# Antibody contacts on a viral sulfotransferase domain, residue by residue

The target is a sulfotransferase domain-containing protein from a viral metagenome, and the sequence shown may be one domain of it. Sulfotransferases are enzymes that transfer sulfate groups onto other molecules. The binder is an antibody Fv, made of a heavy variable domain (VH) and a light variable domain (VL).

Target sequence: MPYFKNDTINLLFIHIPKTGGSSVEFYFSNKFDVPLNNNSLYLFIDDEIKLTKNILVTSSLQHLTYNQMIQNNHLFNIDFNDIKIITIVRNPYKRIISDLFYLEKINSTTSSEEAFDIINDYLVSDDVDNHNIPQYKFIIDENNKIISNISILKTETLTNNMNDLGYADFDRHDNVNINKVNYFDYLNNKSIEVINDFYHLDFVFFNYNKI

Starting design, VH and VL: VH: EVQLQQSGAELVKPGASVKLSCTASGFTFTIFSMHWVKQRPEQGLEWIGRIIPRGGNTKYDPKFQGKATITADTSSNTAYLQLSSLTSEDTAVYYCARGSAMRYWGQGTTLTVSS VL: DIVLTQSQKFMSTSVGDRVSVTCKASQNIIKFLAWYQQKPGQSPKALIYSATFRHSGVPDRFTGSGSGTDFTLTISNVQSEDLAEYFCQQYRSKPLTFGGGTKLEIK

In silico complex, binder last:
Amino acid sequence: MPYFKNDTINLLFIHIPKTGGSSVEFYFSNKFDVPLNNNSLYLFIDDEIKLTKNILVTSSLQHLTYNQMIQNNHLFNIDFNDIKIITIVRNPYKRIISDLFYLEKINSTTSSEEAFDIINDYLVSDDVDNHNIPQYKFIIDENNKIISNISILKTETLTNNMNDLGYADFDRHDNVNINKVNYFDYLNNKSIEVINDFYHLDFVFFNYNKI
Amino acid sequence: EVQLQQSGAELVKPGASVKLSCTASGFTFTIFSMHWVKQRPEQGLEWIGRIIPRGGNTKYDPKFQGKATITADTSSNTAYLQLSSLTSEDTAVYYCARGSAMRYWGQGTTLTVSS
Amino acid sequence: DIVLTQSQKFMSTSVGDRVSVTCKASQNIIKFLAWYQQKPGQSPKALIYSATFRHSGVPDRFTGSGSGTDFTLTISNVQSEDLAEYFCQQYRSKPLTFGGGTKLEIK
Repeated sequence: MPYFKNDTINLLFIHIPKTGGSSVEFYFSNKFDVPLNNNSLYLFIDDEIKLTKNILVTSSLQHLTYNQMIQNNHLFNIDFNDIKIITIVRNPYKRIISDLFYLEKINSTTSSEEAFDIINDYLVSDDVDNHNIPQYKFIIDENNKIISNISILKTETLTNNMNDLGYADFDRHDNVNINKVNYFDYLNNKSIEVINDFYHLDFVFFNYNKI
Repeated sequence: EVQLQQSGAELVKPGASVKLSCTASGFTFTIFSMHWVKQRPEQGLEWIGRIIPRGGNTKYDPKFQGKATITADTSSNTAYLQLSSLTSEDTAVYYCARGSAMRYWGQGTTLTVSS
Repeated sequence: DIVLTQSQKFMSTSVGDRVSVTCKASQNIIKFLAWYQQKPGQSPKALIYSATFRHSGVPDRFTGSGSGTDFTLTISNVQSEDLAEYFCQQYRSKPLTFGGGTKLEIK
């Protein structure tokens, strides 16, 4: 979860995977002149960093959950005074399919029946850099409540949401549908049922419709 | 057609090592986790561990840590289970399976550890 | 570790009957439960995944139900070829674990 801190800004971006977060990270890095590196909690944790900092998490710094960050804040030095917190959520069906393409687990020739087998393995994977974690779990506290004073943006309306936050020069120029695919072609009824059950609270908390 | 073809039965002496193989066909080998399962008549089915063939990431049941080594060769679509310091407790049938829900299983390899 | 308990080790039934094999998890596993059939001398065959979904080619008389901690495999209209041992398996958390099995005998 990238952290943008200098004399004029104190902003924590909780980067939920496959929501368009990279565009926002690069925008904030350029706007606030804060490099995307280990100090801004952006890079993957390699073995040297783990040994040097005694970090016990298995995800990249970029995709830490709020609770993972809090449990390790003695290592990260996040200042919670007057902090601004932002995240982006996405339609759960589109997010999972986008990630399966990103991880190269599916391609354009993958049948929906084959994709269903892949989804079942994906949902229980522990080596996907927190990509499979339900989105709401990135932004809950130790009491299982969504953290207060957070701005929750949506991939589907990201440019408008960023403009409403005062970032009127934000222009989403990365291609969120680079593969030019209909994401629902890869989902059969069985996949939809499993996604509906596993990501249930994402649909409820973020007002996405189940199909 | 998805197939997991396992290597043949092994008869080995205590203290030796053995390497069992599982050759995959009919699917893209690098997409699915590959799992190894031990079966003994009175002990049932025991999960040994799994490998993600892309990248070689492994996870083991703690009971098999140090006993088992799982590897994969993506050029031959083959997963391997190496068992070291064999004892009579390692006598079992060993299965490979695809994915955490184990939709497809190999035919099994019988390992006998006998002096 | 998540312990799966199949309380009945043996069940005896007749062709045409309805039987239920139970599996209880020590922790909430949502629907990350699979059912397997193993006939004597054979490898396990996958029947059910995600607690309730049949794999293609599995007869309709096999039905999975349950969520959370309590799961059931129901075999309706039992056939002679259903003579097998039935195992549940959870895949919610590692290490993956199996139930102890239920041997079904057909009279």

Residues are numbered sequentially along each chain, not by an antibody numbering scheme. Both the structures and the verdicts on binding here are computed predictions; nothing was measured.

The site is mostly helical and strongly acidic. Target residues E113, E114, D117 and D121 lie on helices, D126 and D127 follow in a loop, and E193 and D197 sit on another helical stretch. Among them are greasy residues (F116, I118, L123, V124, V194, F198) and two lysines, K105 and K190. In the starting design, VH covers the D117 to D127 side with arginines, serines and a few hydrophobic residues, while VL covers V124, K190 and the E193 to F198 stretch. Each mutant below is built on the best design so far, which at first is the starting design.

## Mutant 1: VH F32→G

Q: Is the VH substitution F32→G tolerated without loss of affinity?

A: No, a large loss of affinity is predicted. F32, in CDR-H1, packs against target D117 and I118 in the starting design. With glycine there, the model no longer places the binder on the target with confidence, so no new contacts can be read. A likely reason is that glycine has no side chain with which to cover I118. The starting design remains the best design so far.

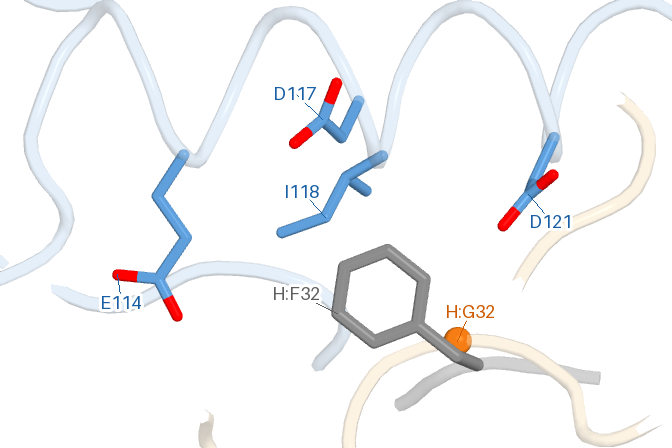
Close-up of VH F32→G, with the old side chain in gray, the new residue in orange and target residues E114, D117, I118 and D121 in blue. Throughout, dashed lines are the polar contacts of just the one model drawn; the description keeps to bonds found in a majority of the models.

## Mutant 2: VH S33→R/R50→W/R103→P

Q: Is binding to the target preserved, improved, or reduced following the VH substitutions S33→R/R50→W/R103→P?

A: Reduced, and by a wide margin, in the prediction. Before the change, S33 (CDR-H1) hydrogen-bonds to target D121, R50 (CDR-H2) forms a salt bridge with D126, and R103 (CDR-H3) packs on D117 and forms a salt bridge with it. Afterwards the docking is too uncertain to show what replaces these contacts. Tryptophan and proline carry no charge, so losing two positive charges opposite acids may be part of the cause. The three changes cannot be separated, and the starting design is kept.

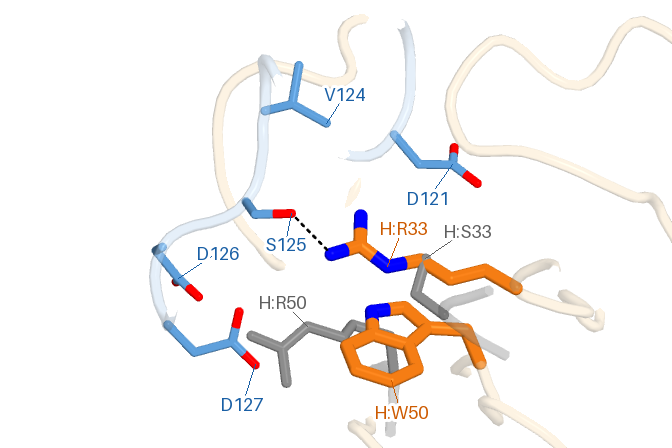
Close-up of VH S33→R and R50→W, with target residues D121, V124, S125, D126 and D127.

## Mutant 3: VH F29→I/S100→R and VL F32→L

Q: Is the effect of VH F29→I/S100→R with VL F32→L on affinity positive, negative, or null?

A: Negative, with a large predicted drop. VH F29 (CDR-H1) has no steady contact with the target. VH S100 (CDR-H3) hydrogen-bonds to D121 through both its backbone and its side chain, and VL F32 (CDR-L1) packs on L123, V124 and F198. None of these contacts can be traced in the mutant, whose placement is unreliable. Arginine is far larger than serine and may crowd the spot beside D121, but the mutant does not show which substitution matters most. The starting design still leads.

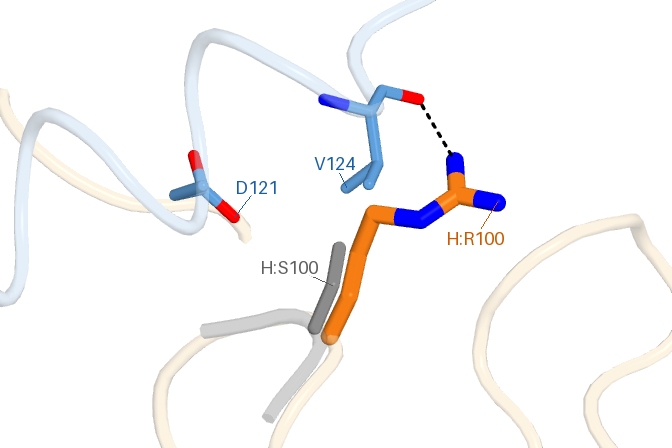
Close-up of VH S100→R, with target residues D121 and V124.

## Mutant 4: VH R54→N/Y104→R

Q: Is it correct to say that the VH R54→N/Y104→R variant outperforms the best design so far in binding the target?

A: Incorrect; it is predicted to underperform, plainly though not drastically. The side chain of R54 (CDR-H2) hydrogen-bonds to the backbone of target L103, and N54 makes no steady contact. Y104 (CDR-H3) has no steady contact before the change, and neither does R104 after it. Nearby, R103 stops packing on D117. Asparagine is shorter and uncharged, which may explain the lost contact at position 54, but the share of each substitution is unknown. The starting design is retained.

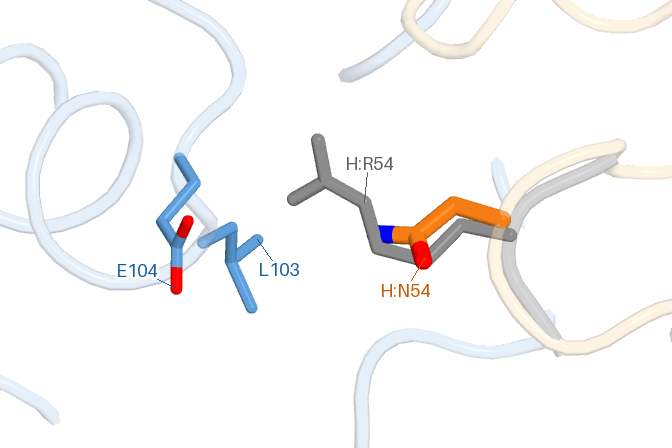
Close-up of VH R54→N, with target residues L103 and E104.

## Mutant 5: VH I31→V with VL Y49→K/Y91→W

Q: Is VH I31→V with VL Y49→K/Y91→W tolerated without loss of affinity?

A: No, the model expects a heavy loss. VH I31 (CDR-H1) packs on K105 and I118. VL Y49, a framework residue, packs on F116 and hydrogen-bonds to K190, while VL Y91 (CDR-L3) packs on V124. The mutant has no trustworthy pose to compare. Y49→K brings a positive charge towards target K190, where repulsion is a plausible problem, although the other two changes could contribute. The starting design stays in place.

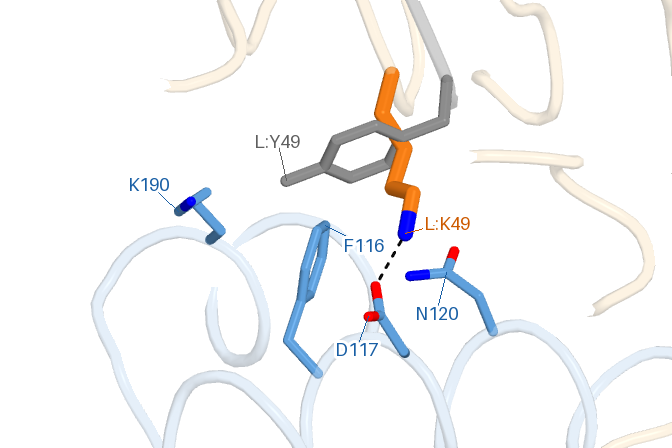
Close-up of VL Y49→K, with target residues F116, D117, N120 and K190.

## Mutant 6: VH R54→K

Q: Is binding to the target preserved, improved, or reduced following the VH substitution R54→K?

A: Improved, by a plain margin in the prediction. The arginine's hydrogen bond to the backbone of L103 gives way to a light touch on L103 and E104. On the other chain, VL F53 gains packing on V194. Lysine keeps a positive charge near acidic E104, but arginine has that charge too, so the contacts do not really explain the gain. R54→K is carried forward, and this mutant becomes the best design so far.

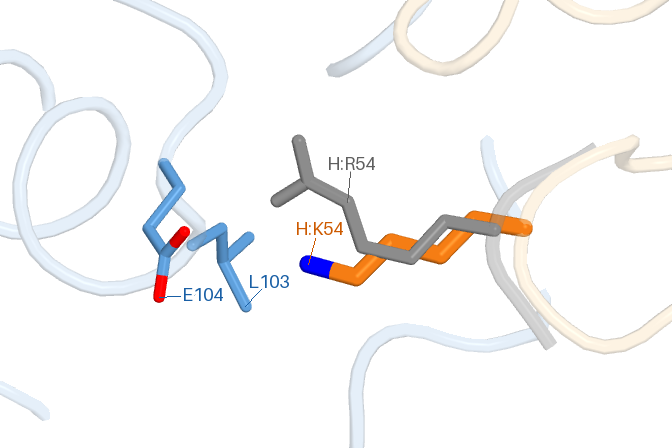
Close-up of VH R54→K, with target residues L103 and E104.

## Mutant 7: VL I30→L/F53→W

Q: Is the effect of the VL substitutions I30→L/F53→W on affinity positive, negative, or null?

A: Positive, with a plain predicted gain. I30 (CDR-L1) has no steady contact, and L30 grazes F198. F53 (CDR-L2) packs on F116, K190, E193 and V194. W53 keeps only K190 and E193 as packing partners but adds a hydrogen bond to E193. Tryptophan can pack and hydrogen-bond through the same side chain, which phenylalanine cannot, and this may help beside an acid. The two changes were made together, so neither can claim the gain. Both are carried forward in the new best design so far.

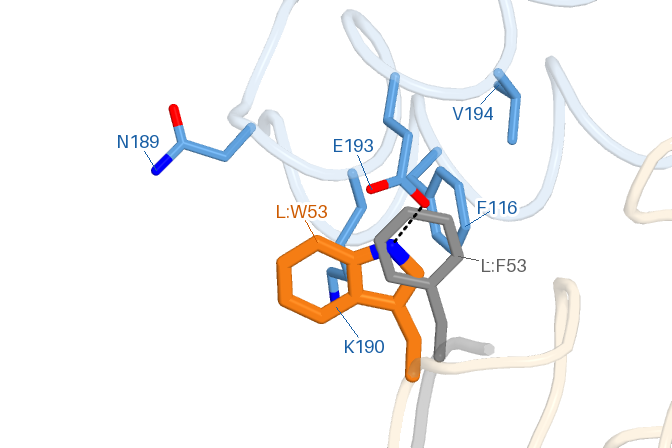
Close-up of VL F53→W, with target residues F116, N189, K190, E193 and V194.

## Mutant 8: VH S100→D with VL Y49→E

Q: Is it correct to say that the VH S100→D with VL Y49→E variant outperforms the best design so far in binding the target?

A: Incorrect; it is predicted to underperform by a plain margin. D100 keeps the backbone hydrogen bond to D121 and packs on V124, but its negative charge now sits close to that of D121. VL E49 gives up the packing on F116 and the hydrogen bond to K190, and hydrogen-bonds to N120 instead. VH S33 also loses its backbone hydrogen bond to D121. Repulsion between D100 and D121 is a reasonable suspect, though the VL change may matter as much. The previous best is kept.

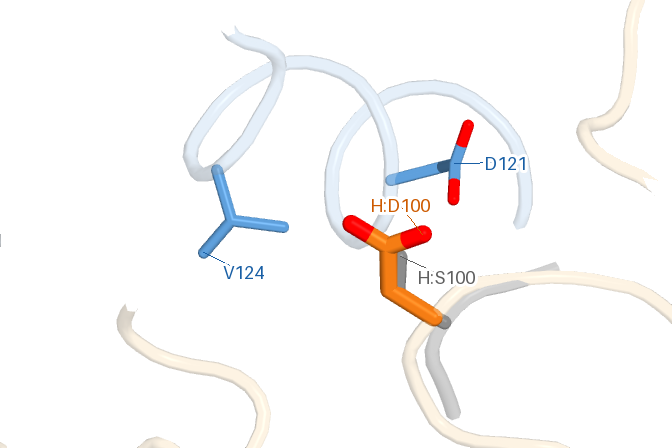
Close-up of VH S100→D, with target residues D121 and V124.

## Mutant 9: VL F32→V

Q: Is the VL substitution F32→V tolerated without loss of affinity?

A: No, a plain loss of affinity is predicted. F32 packs on L123, V124 and F198, whereas V32 makes only slight contact with V124. VL Y91 also loses a hydrogen bond to N120. Valine is smaller than phenylalanine and has no aromatic ring, so it probably covers too little of this greasy patch. As the only change, it can be held responsible for the predicted loss. The best design so far does not change.

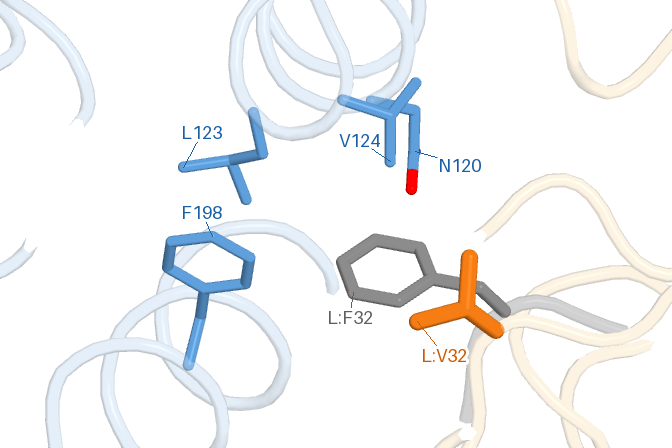
Close-up of VL F32→V, with target residues N120, L123, V124 and F198.

## Mutant 10: VH I31→Q with VL F32→W

Q: Is binding to the target preserved, improved, or reduced following VH I31→Q with VL F32→W?

A: Reduced, and severely, according to the model. In the best design so far, VH I31 packs on K105 and I118 and its backbone hydrogen-bonds to K105. VL F32 packs on L123, V124 and F198. The mutant settles into no dependable position on the target. Glutamine is polar and a poorer match for I118, and tryptophan may be too large for the space phenylalanine fills, but the two effects cannot be told apart. Neither change is kept.

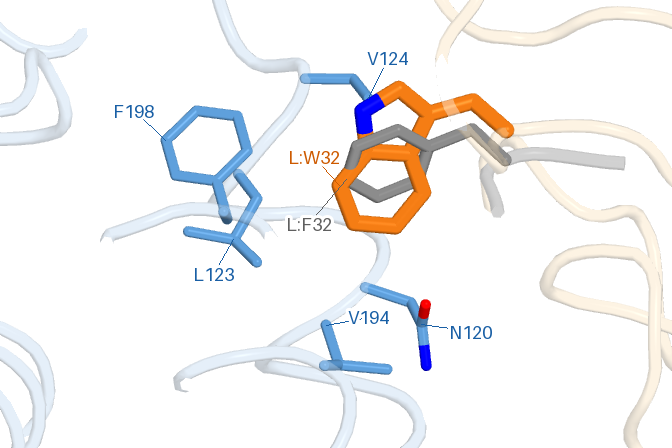
Close-up of VL F32→W, with target residues N120, L123, V124, V194 and F198.

## Mutant 11: VH R98→L/S100→Y with VL F32→Y

Q: Is the effect of VH R98→L/S100→Y with VL F32→Y on affinity positive, negative, or null?

A: Negative, and strongly so in the prediction. VH R98 (CDR-H3) forms a salt bridge with D117, S100 hydrogen-bonds to D121, and VL F32 packs on L123, V124 and F198. The modelled complex loses its definition once all three change. Leucine cannot replace the charge that R98 offers D117, which is one probable cost among several. The best design so far stands.

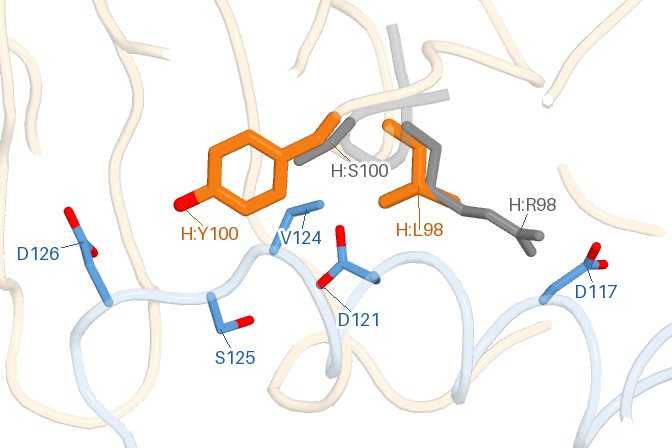
Close-up of VH R98→L and S100→Y, with target residues D117, D121, V124, S125 and D126.

## Mutant 12: VL K31→Y

Q: Is it correct to say that the VL K31→Y variant outperforms the best design so far in binding the target?

A: Incorrect; it is predicted to fall far behind. K31 (CDR-L1) forms a salt bridge with target D197. Tyrosine is uncharged and cannot form that salt bridge, which may account for some of the loss. This single substitution is enough to leave the model without a confident placement, so the contacts of Y31 are unknown. Lysine stays.

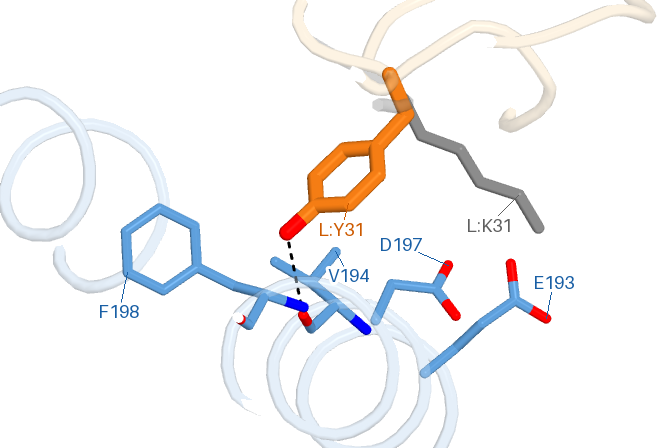
Close-up of VL K31→Y, with target residues E193, V194, D197 and F198.

## Mutant 13: VH G99→H

Q: Is the VH substitution G99→H tolerated without loss of affinity?

A: No, a large loss is predicted. G99, in CDR-H3 between R98 and S100, makes only a faint contact with D121. That small contact does not explain so big an effect. Histidine's bulk may not fit where glycine does, but with no reliable pose for the mutant this remains a guess. The glycine is retained.

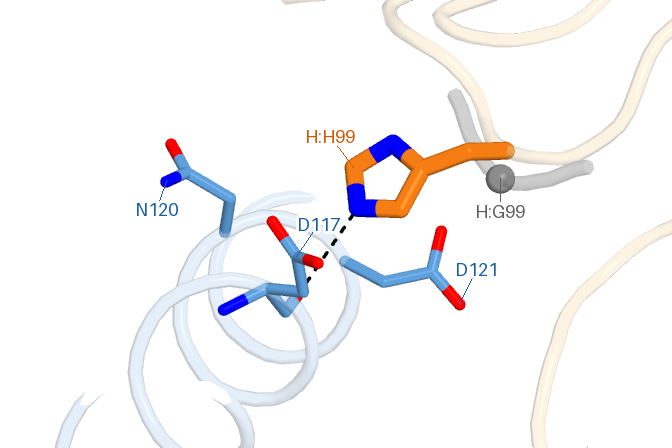
Close-up of VH G99→H, with target residues D117, N120 and D121.

## Mutant 14: VH I31→D

Q: Is binding to the target preserved, improved, or reduced following the VH substitution I31→D?

A: Reduced, with a large predicted drop. I31 packs on K105 and I118, and its backbone hydrogen-bonds to K105. An aspartate might be expected to suit the positive charge of K105, yet the confident placement is lost. A charged side chain is a poor partner for greasy I118, which may outweigh any attraction to the lysine. Isoleucine remains in the best design so far.

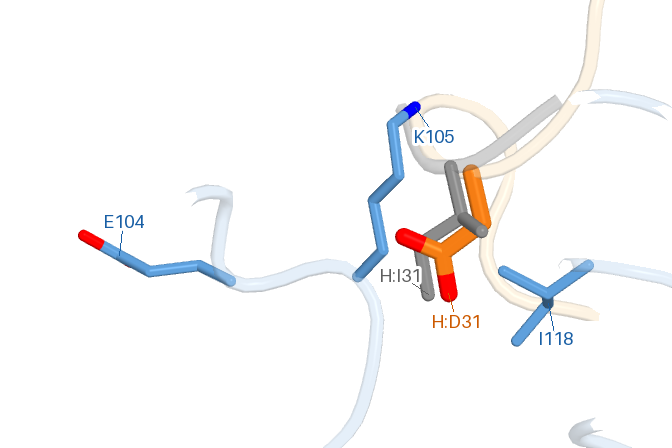
Close-up of VH I31→D, with target residues E104, K105 and I118.

## Mutant 15: VH S33→F/R103→H with VL K31→N

Q: Is the effect of VH S33→F/R103→H with VL K31→N on affinity positive, negative, or null?

A: Negative, by a wide predicted margin. S33 hydrogen-bonds to D121, R103 packs on D117 and forms a salt bridge with it, and VL K31 forms a salt bridge with D197. No firm contacts can be assigned after the change. Phenylalanine's side chain cannot hydrogen-bond as serine's can, and asparagine has no charge to offer D197, so several polar links may fail together. Which one matters most is unresolved, and the best design so far is unchanged.

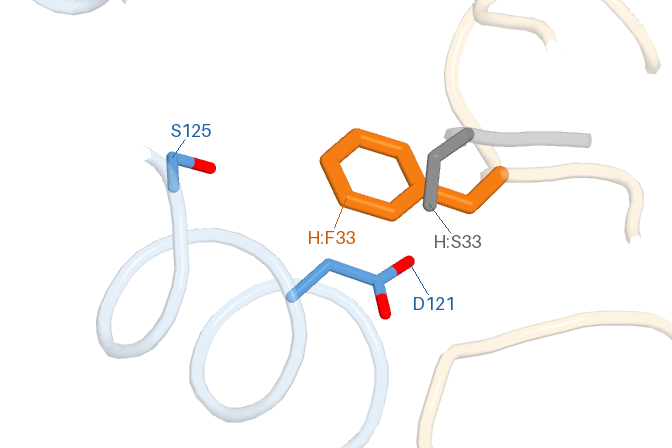
Close-up of VH S33→F, with target residues D121 and S125.

## Mutant 16: VH I31→V/I52→E with VL H55→Q

Q: Is it correct to say that the VH I31→V/I52→E with VL H55→Q variant outperforms the best design so far in binding the target?

A: Correct; it is predicted to outperform it by a large margin. V31 still packs on K105 and I118, though without the backbone hydrogen bond to K105. I52 (CDR-H2) packs on D127, and E52 instead places a like charge near it. VL position 55 (CDR-L2) has no steady contact before or after.

Elsewhere, R50 gains a salt bridge with D127 and R103 gains one with E113, though R103 also comes close to the like charge of K190. Against this, VH F32 no longer packs on D121, VL K31 loses its salt bridge with D197, and VL S50 loses a hydrogen bond to N120. The new arginine salt bridges may outweigh these losses, but the contacts do not show which substitution brings the gain. All three are carried forward.

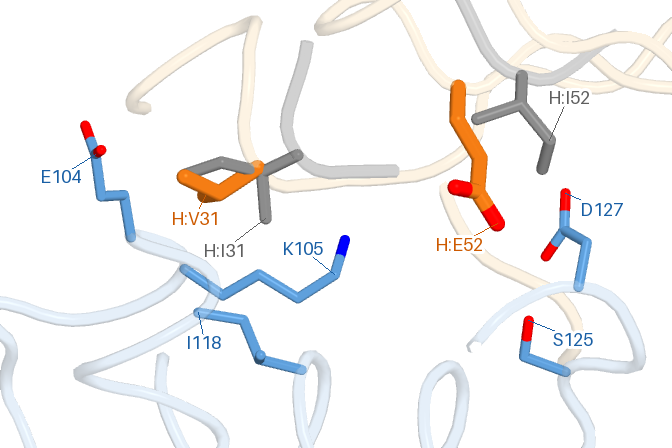
Close-up of VH I31→V and I52→E, with target residues E104, K105, I118, S125 and D127.

## The overall best design

The last mutant is the overall best, predicted to bind far better than the starting design. It combines VH I31→V/I52→E/R54→K with VL I30→L/F53→W/H55→Q.

Final design, VH and VL: VH: EVQLQQSGAELVKPGASVKLSCTASGFTFTVFSMHWVKQRPEQGLEWIGRIEPKGGNTKYDPKFQGKATITADTSSNTAYLQLSSLTSEDTAVYYCARGSAMRYWGQGTTLTVSS VL: DIVLTQSQKFMSTSVGDRVSVTCKASQNILKFLAWYQQKPGQSPKALIYSATWRQSGVPDRFTGSGSGTDFTLTISNVQSEDLAEYFCQQYRSKPLTFGGGTKLEIK

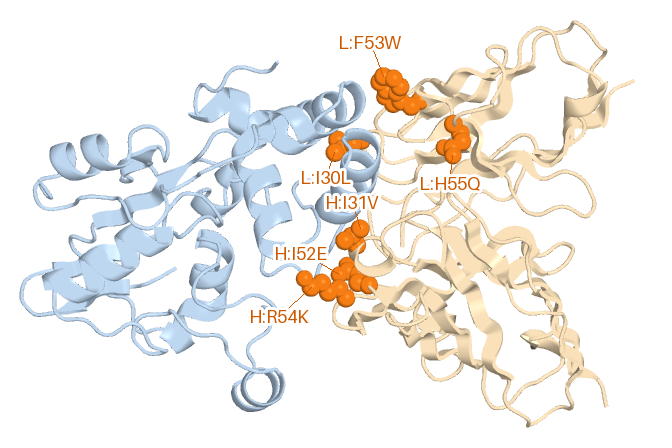
The whole final complex, with the target in pale blue, the binder in pale orange and the side chains that differ from the starting design as orange spheres.

## What this target wants from a binder

The predictions favor positive charge on VH facing the acidic side of the site. In the final model, R98 pairs with D117, R103 with D117 and E113, R50 with D126 and D127, K59 with D126, and K54 with E104. Every mutant that replaces R50, R98 or R103 is predicted to do far worse, although always alongside other changes. At position 54, lysine is favored over arginine, while asparagine fares worse in a paired change.

Near D121, the predictions favor the small, hydrogen-bonding serines S33 and S100. Larger replacements, and an aspartate at position 100, all come out worse, but never as single changes. G99 is best left alone.

Greasy contacts matter too. VH F32 should not become glycine, and VH position 31 suits a small hydrophobic side chain: valine is present in the best design, though also in one poor combination, while aspartate alone is costly. VL F32 should stay phenylalanine, since valine alone is worse and leucine, tryptophan and tyrosine all appear in losing combinations.

On VL, tryptophan at 53 looks useful beside K190 and E193, and tyrosine at 49 is safer than either lysine or glutamate. K31 is worth keeping, even though its salt bridge with D197 is absent from the final model. The gain that arrives with E52, despite its closeness to D127, is a reminder that listed contacts do not explain everything.